# Side-chain requirements of a nanobody against the src-1 SH2 domain

The target is the SH2 domain of the tyrosine protein kinase src-1 from Caenorhabditis elegans.

Target sequence: WYAGKIPRNRAERLVLSSHLPKGTFLIREREADTREFALTIRDTDDQRNGGTVKHYKIKRLDHDQGYFITTRRTFRSLQELVRYYSDVPDGLCCQLTFPA

Starting nanobody, numbered sequentially along its chain: EVQLVESGGGVVQPGGSLRLSCAASGFTFSKHSMSWVRQAPGKGPEWVSSINGYEGTRLYADSVKGRFTISRDNSKNTLYLQMNSLRPEDTALYYCARDLIMEEDGPINVSSQGTLVTVSS

Computed backbone of the complex, before any changes:
């Protein structure tokens, strides 16, 4: 699921690939800020574009103490973040279902 | 119905201080994460600070760290932001949010009017 440093539009194309389910996702490095990541999620079972992909900012805690999308849940690693949101959407558009 | 009402904004000189308040109603305040978000003229929304209801964890954007202090009083259902050493770039409309989720570039839907802070000589 870790795509590294790719453009946002490339990430959208990857999660919108044919035959992938709602909740297909990846994590990428944000191009404008090397300390931040983004979570890109397919928000539809359809192949349609527009409003069907969501991008969330993953903030880093000071001193490499972790990551968060909301302040209700912080995670020590991106792997823990992915595990948590695979079990419950907890405010995201849907659960993470399939790594792109 | 969830309601959030901000107050405490005004005009201050650089280096000055303000304390913002956010009165909450319509939900169990102590069980929710609360956040401050600001929007400067001509810019998109910017997350400022958050406080967790259970753990008391406080988080700050790098741009305000060391100058702003977030707090809450669960007995009064009120969220606070103490802003010290204010700079002209802190000029913005400030509003509070419940359980904020950080979309990469989506607008934050404003359900309240916010409180205006202007920092100028």
């Amino acid at each position: 699921w870790y795509a590294g440093k790719i453009p946002r539009n490339r990430a959208e194309r990857l999660v919108l690939s044919s035959h992938l389910p709602k909740g297909t996702f990846l994590i990428r490095e944000r191009e404008a800020d090397t300390r931040e990541f983004a979570l890109t999620i397919r928000d539809t079972d359809d192949q349609r574009n527009g409003g069907t992909v969501k991008h969330y900012k993953i903030k880093r805690l000071d001193h490499d103490q972790g990551y968060f999308i909301t302040t209700r849940r912080t995670f020590r690693s991106l792997q823990e973040l992915v595990r948590y949101y695979s079990d419950v959407p907890d405010g995201l558009c849907c659960q993470l279902t399939f790594p792109a | 119905e969830v309601q959030l009402v901000e107050s405490g904004g005004g005009v201050v000189q650089p280096g000055g201080s303000l304390r913002l308040s956010c009165a909450a109603s319509g939900f169990t305040f102590s069980k929710h994460s609360m956040s401050w978000v600001r929007q400067a003229p001509g810019k998109g929304p910017e997350w400022v600070s958050s406080i967790n209801g259970y753990e008391g964890t406080r988080l700050y954007a790098d741009s305000v760290k060391g100058r702003f202090t977030i707090s809450r009083d669960n007995s009064k259902n009120t969220l606070y932001l103490q802003m010290n050493s204010l700079r002209p770039e802190d000029t913005a409309l400030y509003y509070c949010a419940r359980d904020l989720i950080m979309e990469e570039d989506g607008p934050i839907n404003v359900s309240s009017q916010g409180t205006l802070v202007t920092v100028s000589s």

All structures and effects on binding described here are computed, not measured.

## The basic patch and Tyr56

The first variant changes the binder's glutamate 104 to phenylalanine and aspartate 105 to tryptophan. Glu104 forms salt bridges with target Arg8, Arg28 and Arg30 and a backbone hydrogen bond with His55, while Asp105 also pairs with Arg8. The predicted effect is negative, and the starting design remains the parent sequence. The variant cannot be placed reliably, probably because bulky, neutral rings cannot balance the clustered arginines.

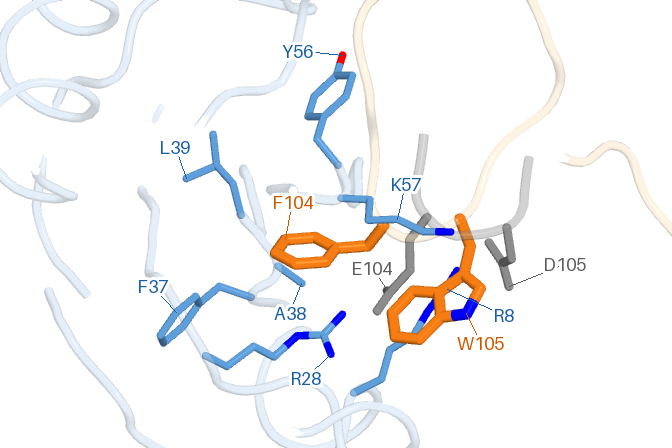
Glutamate 104 to phenylalanine and aspartate 105 to tryptophan, overlaid on the parent pose, with old side chains gray, new ones orange and target residues, including Arg8 and Arg28, blue. Each close-up shows one of several predicted models, with close polar atoms joined by dashes; the text goes by what most predictions agree on, which may be fewer bonds.

Mutating glutamate 103 to tyrosine alters a residue that rests against target Tyr56. This variant is predicted to bind more tightly and becomes the parent sequence. Tyr103 keeps the contact, plausibly helped by packing between aromatic rings. Elsewhere, binder Trp47 meets target Phe68, and binder Leu100 gains a hydrogen bond to the backbone of target Thr71 as binder Asn52 loses one.

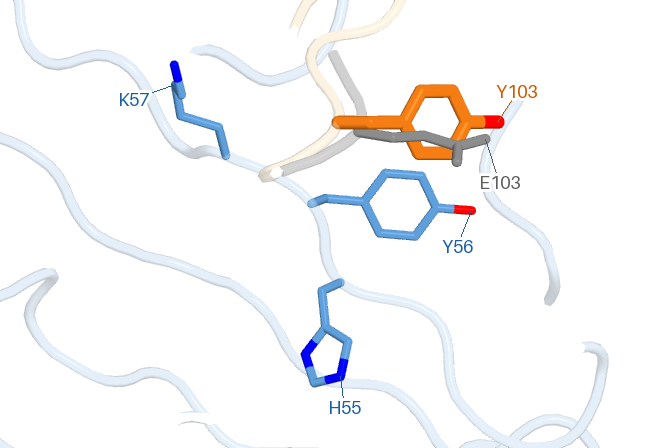
Glutamate 103 to tyrosine, beside target His55, Tyr56 and Lys57.

## Phe68 and the Thr71–Arg72 loop

Arginine 58 to aspartate is combined with leucine 59 to phenylalanine. Arg58 has no lasting target contact, whereas Leu59 lies against target Leu61, Phe68 and Thr74. The pair scores below the parent sequence. Asp58 stays out of contact, and Phe59 keeps Leu61 but exchanges the other partners for target Thr71, whose backbone bond to binder Leu100 disappears. The larger ring may displace this loop.

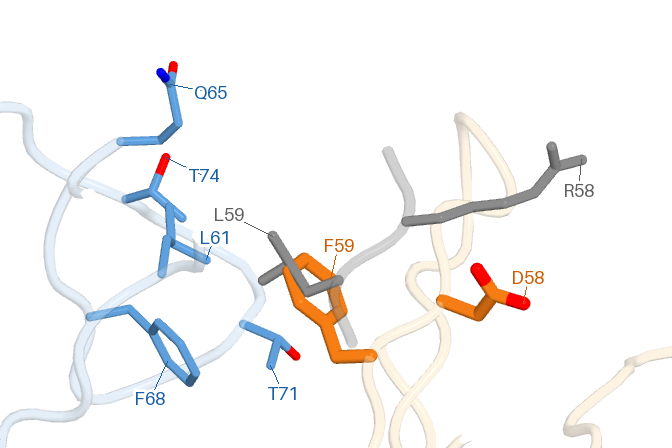
Leucine 59 to phenylalanine and arginine 58 to aspartate, with target Leu61, Phe68 and Thr71.

The next mutations are asparagine 52 to serine and leucine 100 to threonine. Asn52 only grazes target Thr71, to which Leu100 is bonded backbone to backbone. The variant comes out far behind in the prediction. No dependable binding geometry emerges, so contacts cannot show which mutation is responsible.

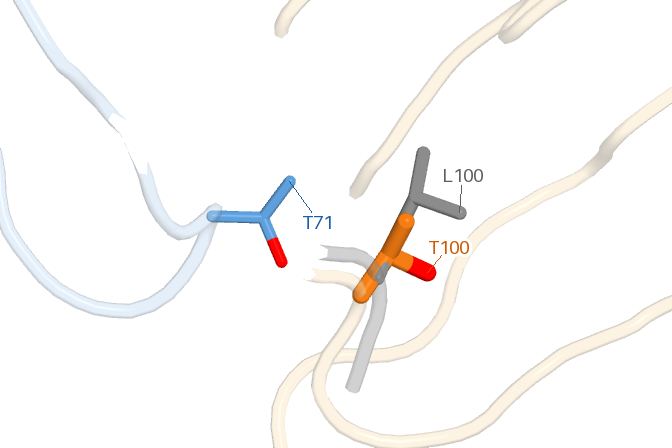
Leucine 100 to threonine, beside target Thr71.

Leucine 100 to threonine is then paired with methionine 102 to phenylalanine. Leu100 bonds to target Thr71, and Met102 contacts target Lys57, Lys59, Phe68 and Ile69. The predicted effect is positive, and both mutations are carried forward. Thr100 adds a hydrogen bond from its backbone to Thr71. Phe102 preserves backbone bonds to Lys57 and Ile69 and settles against Lys59, Phe68 and Thr71, although binder Trp47 and Leu59 lose some packing. A rigid ring may fill this surface better than methionine, but neither mutation is isolated.

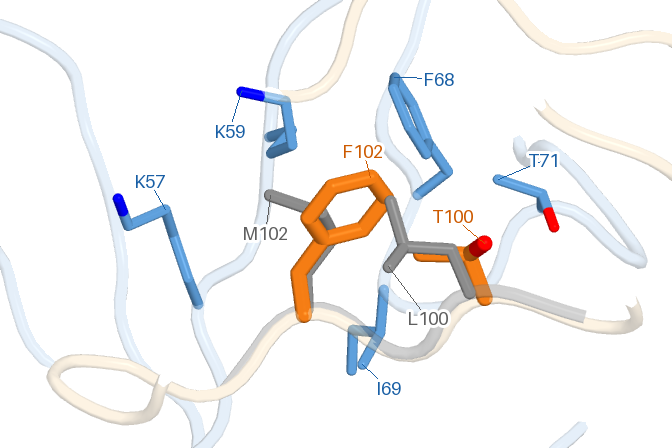
Methionine 102 to phenylalanine and leucine 100 to threonine, with target Lys59, Phe68 and Thr71.

Another variant joins serine 33 to aspartate with asparagine 52 to serine. Ser33 hydrogen-bonds to target Thr71 and touches Arg72, while Asn52 skims the same loop. Binding is predicted to be much weaker, and the binder's placement is uncertain. Both variants containing Ser52 behave this way, which suggests that the asparagine matters more than its light contacts imply.

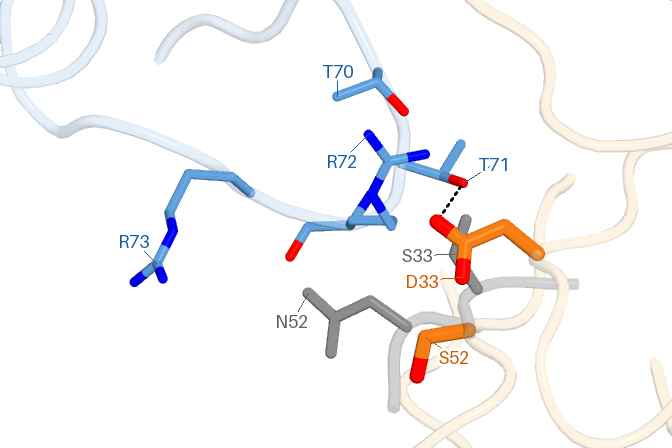
Serine 33 to aspartate and asparagine 52 to serine, along target Thr70 to Arg73.

Serine 33 to aspartate next accompanies lysine 31 to arginine. Ser33 sits against target Thr71 and Arg72, and Lys31 just reaches Arg72. This combination scores far below the parent sequence. Asp33 gains a salt bridge to Arg72 and a hydrogen bond to its backbone, but Arg31 makes no sustained contact, binder Asp99 loses its packing against Arg72, and binder Thr100 loses its added hydrogen bond. These mixed changes do not readily explain so large a drop.

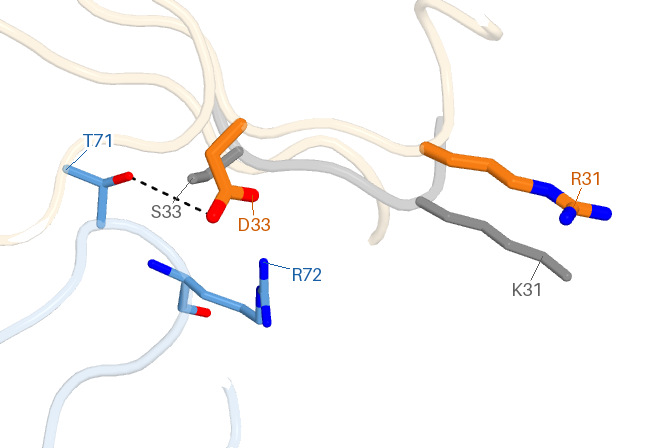
Serine 33 to aspartate and lysine 31 to arginine, with target Thr71 and Arg72.

Serine 33 to aspartate, again facing target Thr71 and Arg72, is also tried with glycine 106 to lysine, at a position without stable target contacts. The variant comes out ahead in the prediction and becomes the parent sequence. Asp33 hydrogen-bonds to Thr71 and the Arg72 backbone, while Lys106 finds no partner. The same losses at binder Asp99 and Thr100 recur, so the contrast with the preceding variant points to a cost of Arg31, an indirect benefit of Lys106, or both.

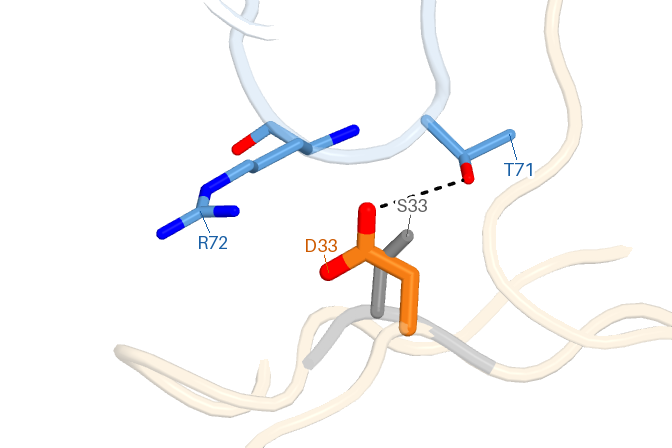
Serine 33 to aspartate, facing target Thr71 and Arg72.

## The flanks at Arg8, Arg72 and Leu61

Aspartate 105 to serine, made alone, changes a residue that forms a salt bridge with target Arg8. The predicted effect is strongly negative. Ser105 still hydrogen-bonds to Arg8, which suggests that polarity cannot substitute for negative charge here.

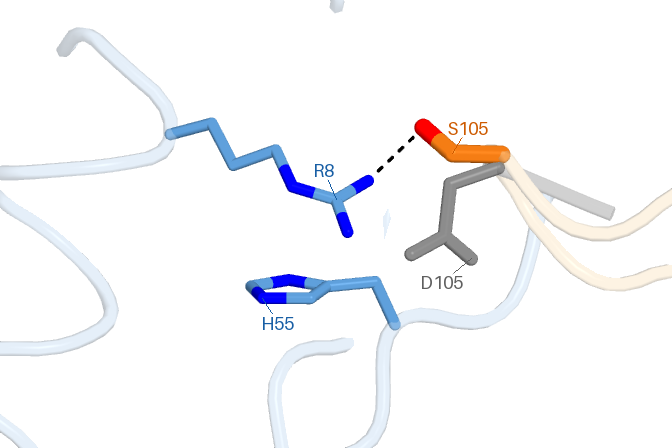
Aspartate 105 to serine, with target Arg8 and His55.

Asparagine 52 to leucine is combined with aspartate 105 to alanine. Asn52 now hydrogen-bonds to the backbone of target Arg72, and Asp105 pairs with target Arg8. The variant is predicted to bind far more weakly. Leu52 leans on Thr71 and Arg72 of the target without that bond, and Ala105 scarcely reaches Arg8. The lost charge could account for the result, leaving the cost of Leu52 uncertain.

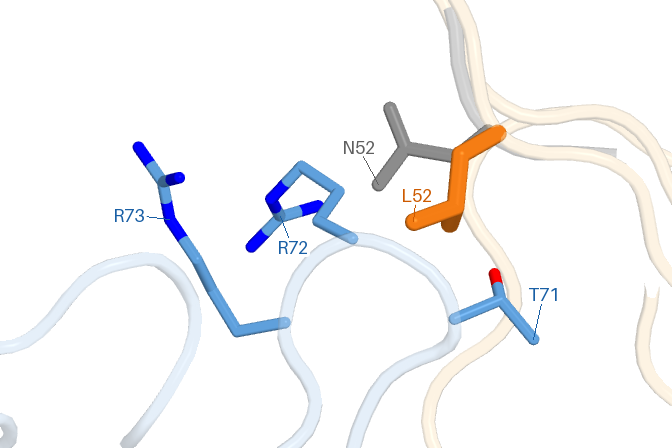
Asparagine 52 to leucine, beside target Thr71, Arg72 and Arg73.

Leucine 59 to valine shortens the side chain that contacts target Leu61, Phe68 and Thr74. It scores well below the parent sequence. Val59 merely brushes target Leu61 and Thr71, and the backbone bond between binder Thr100 and Thr71 is lost. Together with the phenylalanine variant, this suggests that the patch needs leucine's reach and shape as well as its hydrophobicity.

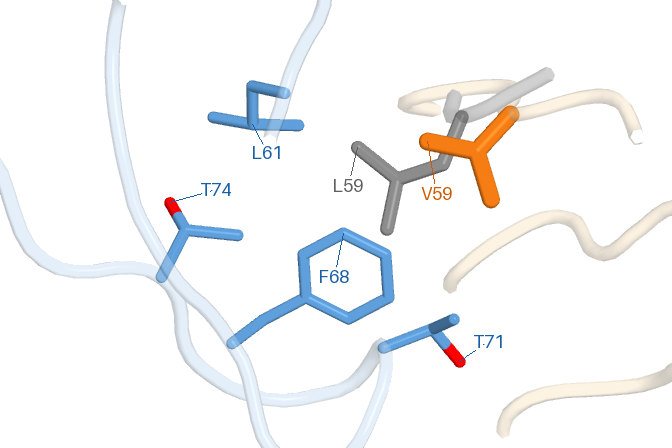
Leucine 59 to valine, with target Leu61, Phe68, Thr71 and Thr74.

## The Tyr56 strand and Thr71

The following variant carries aspartate 33 to threonine and tyrosine 103 to valine. Asp33 hydrogen-bonds to target Thr71 and Arg72, and Tyr103 lies against target Tyr56. The prediction puts it far behind. Both new residues keep their packing partners, but Thr33 makes neither hydrogen bond, and binder Ile101 shifts from target Gly91 to Ile69. The missing carboxylate and the smaller surface at position 103 may each contribute.

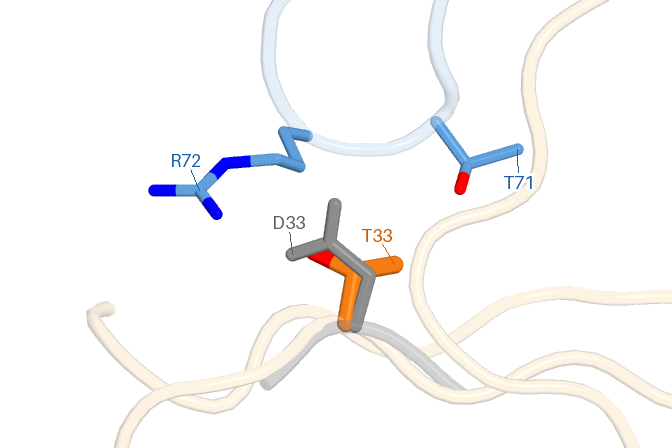
Aspartate 33 to threonine, beside target Thr71 and Arg72.

Threonine 100 to valine and tyrosine 103 to arginine alter the residues contacting target Thr71 and Tyr56, respectively. Predicted binding is essentially unchanged, and the parent sequence is retained. Val100 loses the backbone bond to Thr71, whereas Arg103 touches target Lys54 as well as Tyr56. Binder Phe102, Glu104 and Asp105 also gain contacts, so gains and losses may cancel.

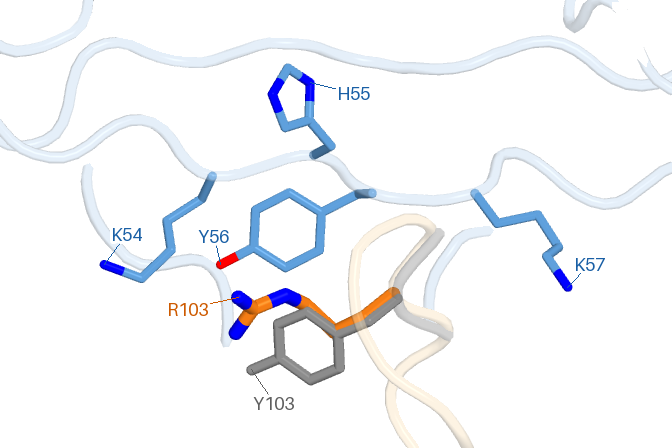
Tyrosine 103 to arginine, along target Lys54 to Lys57.

Threonine 100 to tyrosine replaces a residue that both touches target Thr71 and bonds to its backbone. This single mutation has a large negative predicted effect. Tyr100 only skims target Thr70 and Thr71, and the bond is gone, although binder Leu59 and Phe102 gain some packing. The ring may be too bulky to let the backbones approach.

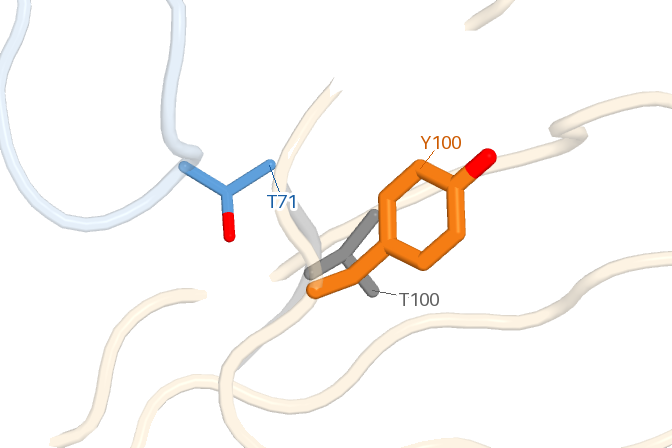
Threonine 100 to tyrosine, near target Thr71.

Isoleucine 101 to valine and glutamate 104 to aspartate each remove one carbon. Ile101 contacts target Tyr56, Thr70 and Gly91, while Glu104 engages target Arg28, Arg30 and His55. The variant is predicted to bind more weakly. Val101 no longer reaches Gly91, while Asp104 keeps its salt bridges, adds one to target Arg8 and packs more widely. Reduced hydrophobic filling, or strain from drawing in a shorter acid, might outweigh these additions.

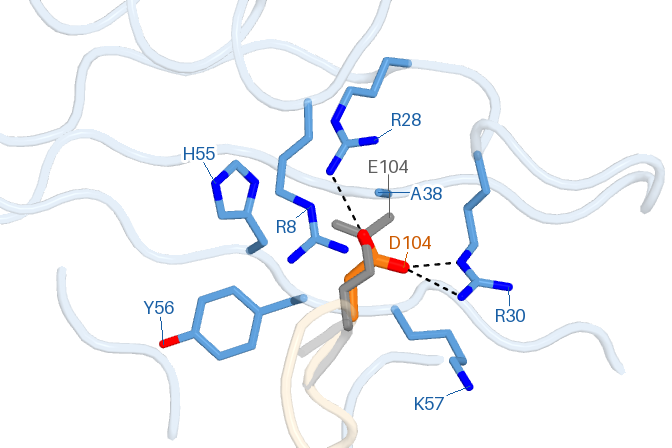
Glutamate 104 to aspartate, among target Arg8, Arg28, Arg30 and His55.

## The surface around Arg72

Tyrosine 54 to leucine and glutamate 55 to aspartate involve residues with no persistent target contact. The variant scores above the parent sequence and replaces it. Leu54 now rests against target Arg72, perhaps along the aliphatic part of its side chain, while Asp55 remains unengaged. Binder Asp62 also meets target Asp62, a pairing of like charges. The leucine contact is a plausible source of the gain, though the mutations are not separated.

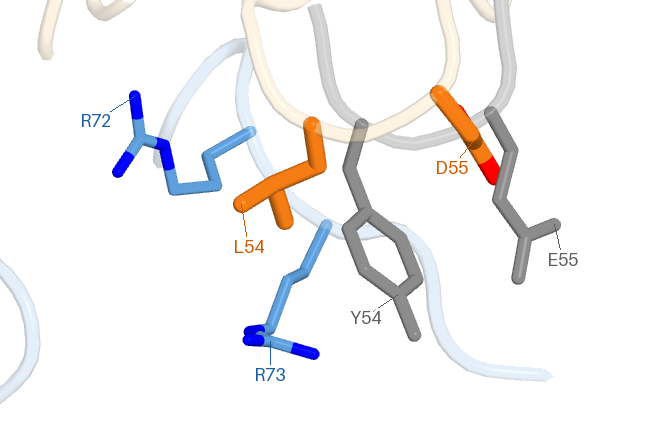
Tyrosine 54 to leucine and glutamate 55 to aspartate, with target Arg72 and Arg73.

Aspartate 33 to alanine is paired with leucine 54 to glycine. Both original residues touch target Arg72, with which Asp33 also forms a salt bridge and a hydrogen bond. The pair comes out behind in the prediction. Ala33 retains only packing, Gly54 loses contact, and binder Asn52 releases the Arg72 backbone. Contacts regained by binder Asp99 and Thr100 apparently do not compensate for the looser hold on this arginine.

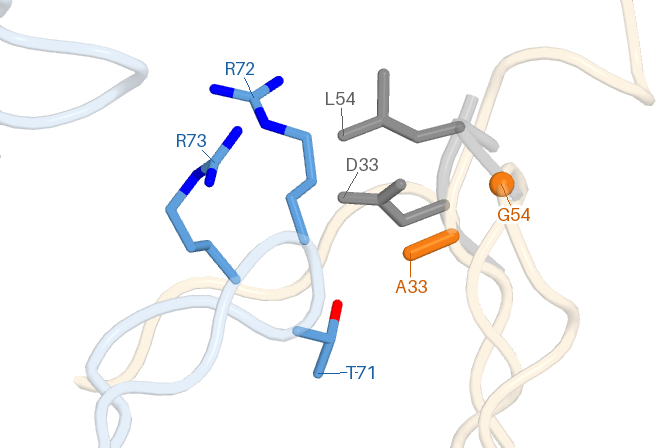
Aspartate 33 to alanine and leucine 54 to glycine, with target Thr71, Arg72 and Arg73.

## The Phe68 surface and the arginine cluster

Serine 35 to methionine accompanies phenylalanine 102 to isoleucine. Ser35 lightly touches target Thr71, and Phe102 covers target Lys59, Phe68 and Thr71. The variant scores far below the parent sequence and adopts no well-defined pose. Methionine may crowd the interface, or branched isoleucine may fit poorly where methionine and phenylalanine were both accommodated.

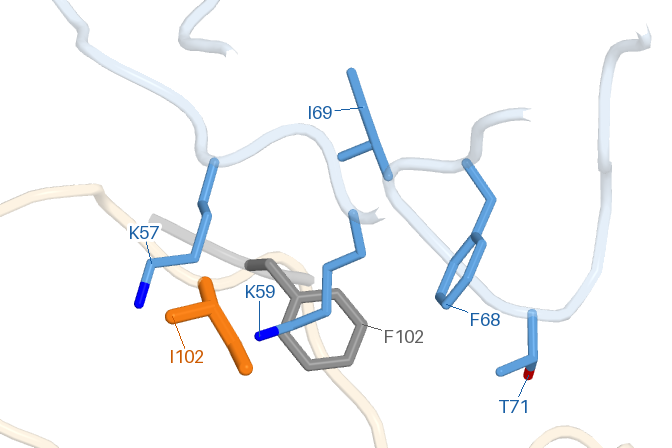
Phenylalanine 102 to isoleucine, with target Lys57, Lys59, Phe68, Ile69 and Thr71.

Glutamate 104 to lysine changes the residue that bridges target Arg8, Arg28 and Arg30 and bonds to His55. Predicted binding is much weaker, and the complex cannot be modelled with confidence. Repulsion between the lysine and the arginines is the likely cause.

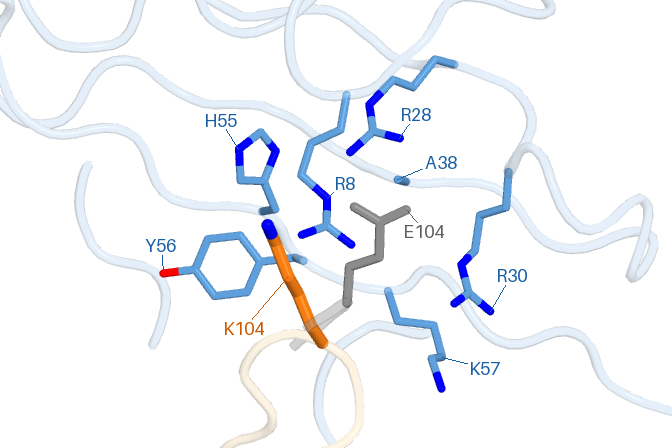
Glutamate 104 to lysine, overlaid on the parent pose, with target Arg8, Arg28 and Arg30.

## The interface as a whole

The best design is the variant that introduces Leu54 and Asp55, and it also inherits Asp33, Thr100, Phe102, Tyr103 and Lys106. It is predicted to bind far more tightly than the starting nanobody.

Final sequence: EVQLVESGGGVVQPGGSLRLSCAASGFTFSKHDMSWVRQAPGKGPEWVSSINGLDGTRLYADSVKGRFTISRDNSKNTLYLQMNSLRPEDTALYYCARDTIFYEDKPINVSSQGTLVTVSS

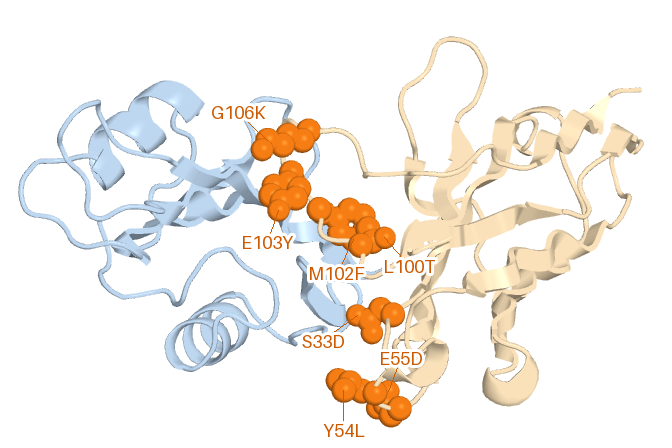
The final complex, with the target pale blue, the binder pale orange and side chains that differ from the start as orange spheres.

The predictions favor a binder whose residues 100 to 105 carry much of the interface, with backbone hydrogen bonds to target His55, Lys57, Ile69 and Thr71. Within this binder segment, Glu104 and Asp105 supply negative charge to the target's arginine cluster, while Ile101 and Phe102 provide hydrophobic packing. Position 103 appears to suit a large side chain, tyrosine or possibly arginine, and position 100 one such as threonine that preserves the backbone bond.

Around target Thr71 and Arg72, the favored binder combines an acidic Asp33, a hydrogen-bonding Asn52 and a nonpolar Leu54, although the value of Asp33 depends on its accompanying mutations. Leucine is preferred at binder position 59, facing target Leu61 and Phe68.

The clearest predicted liabilities in the binder are positive charge at 104, loss of the acid at 105, valine at 59 and tyrosine at 100. Arg31, Ser52, and Met35 together with Ile102 are also disfavored, though only on the evidence of paired mutations.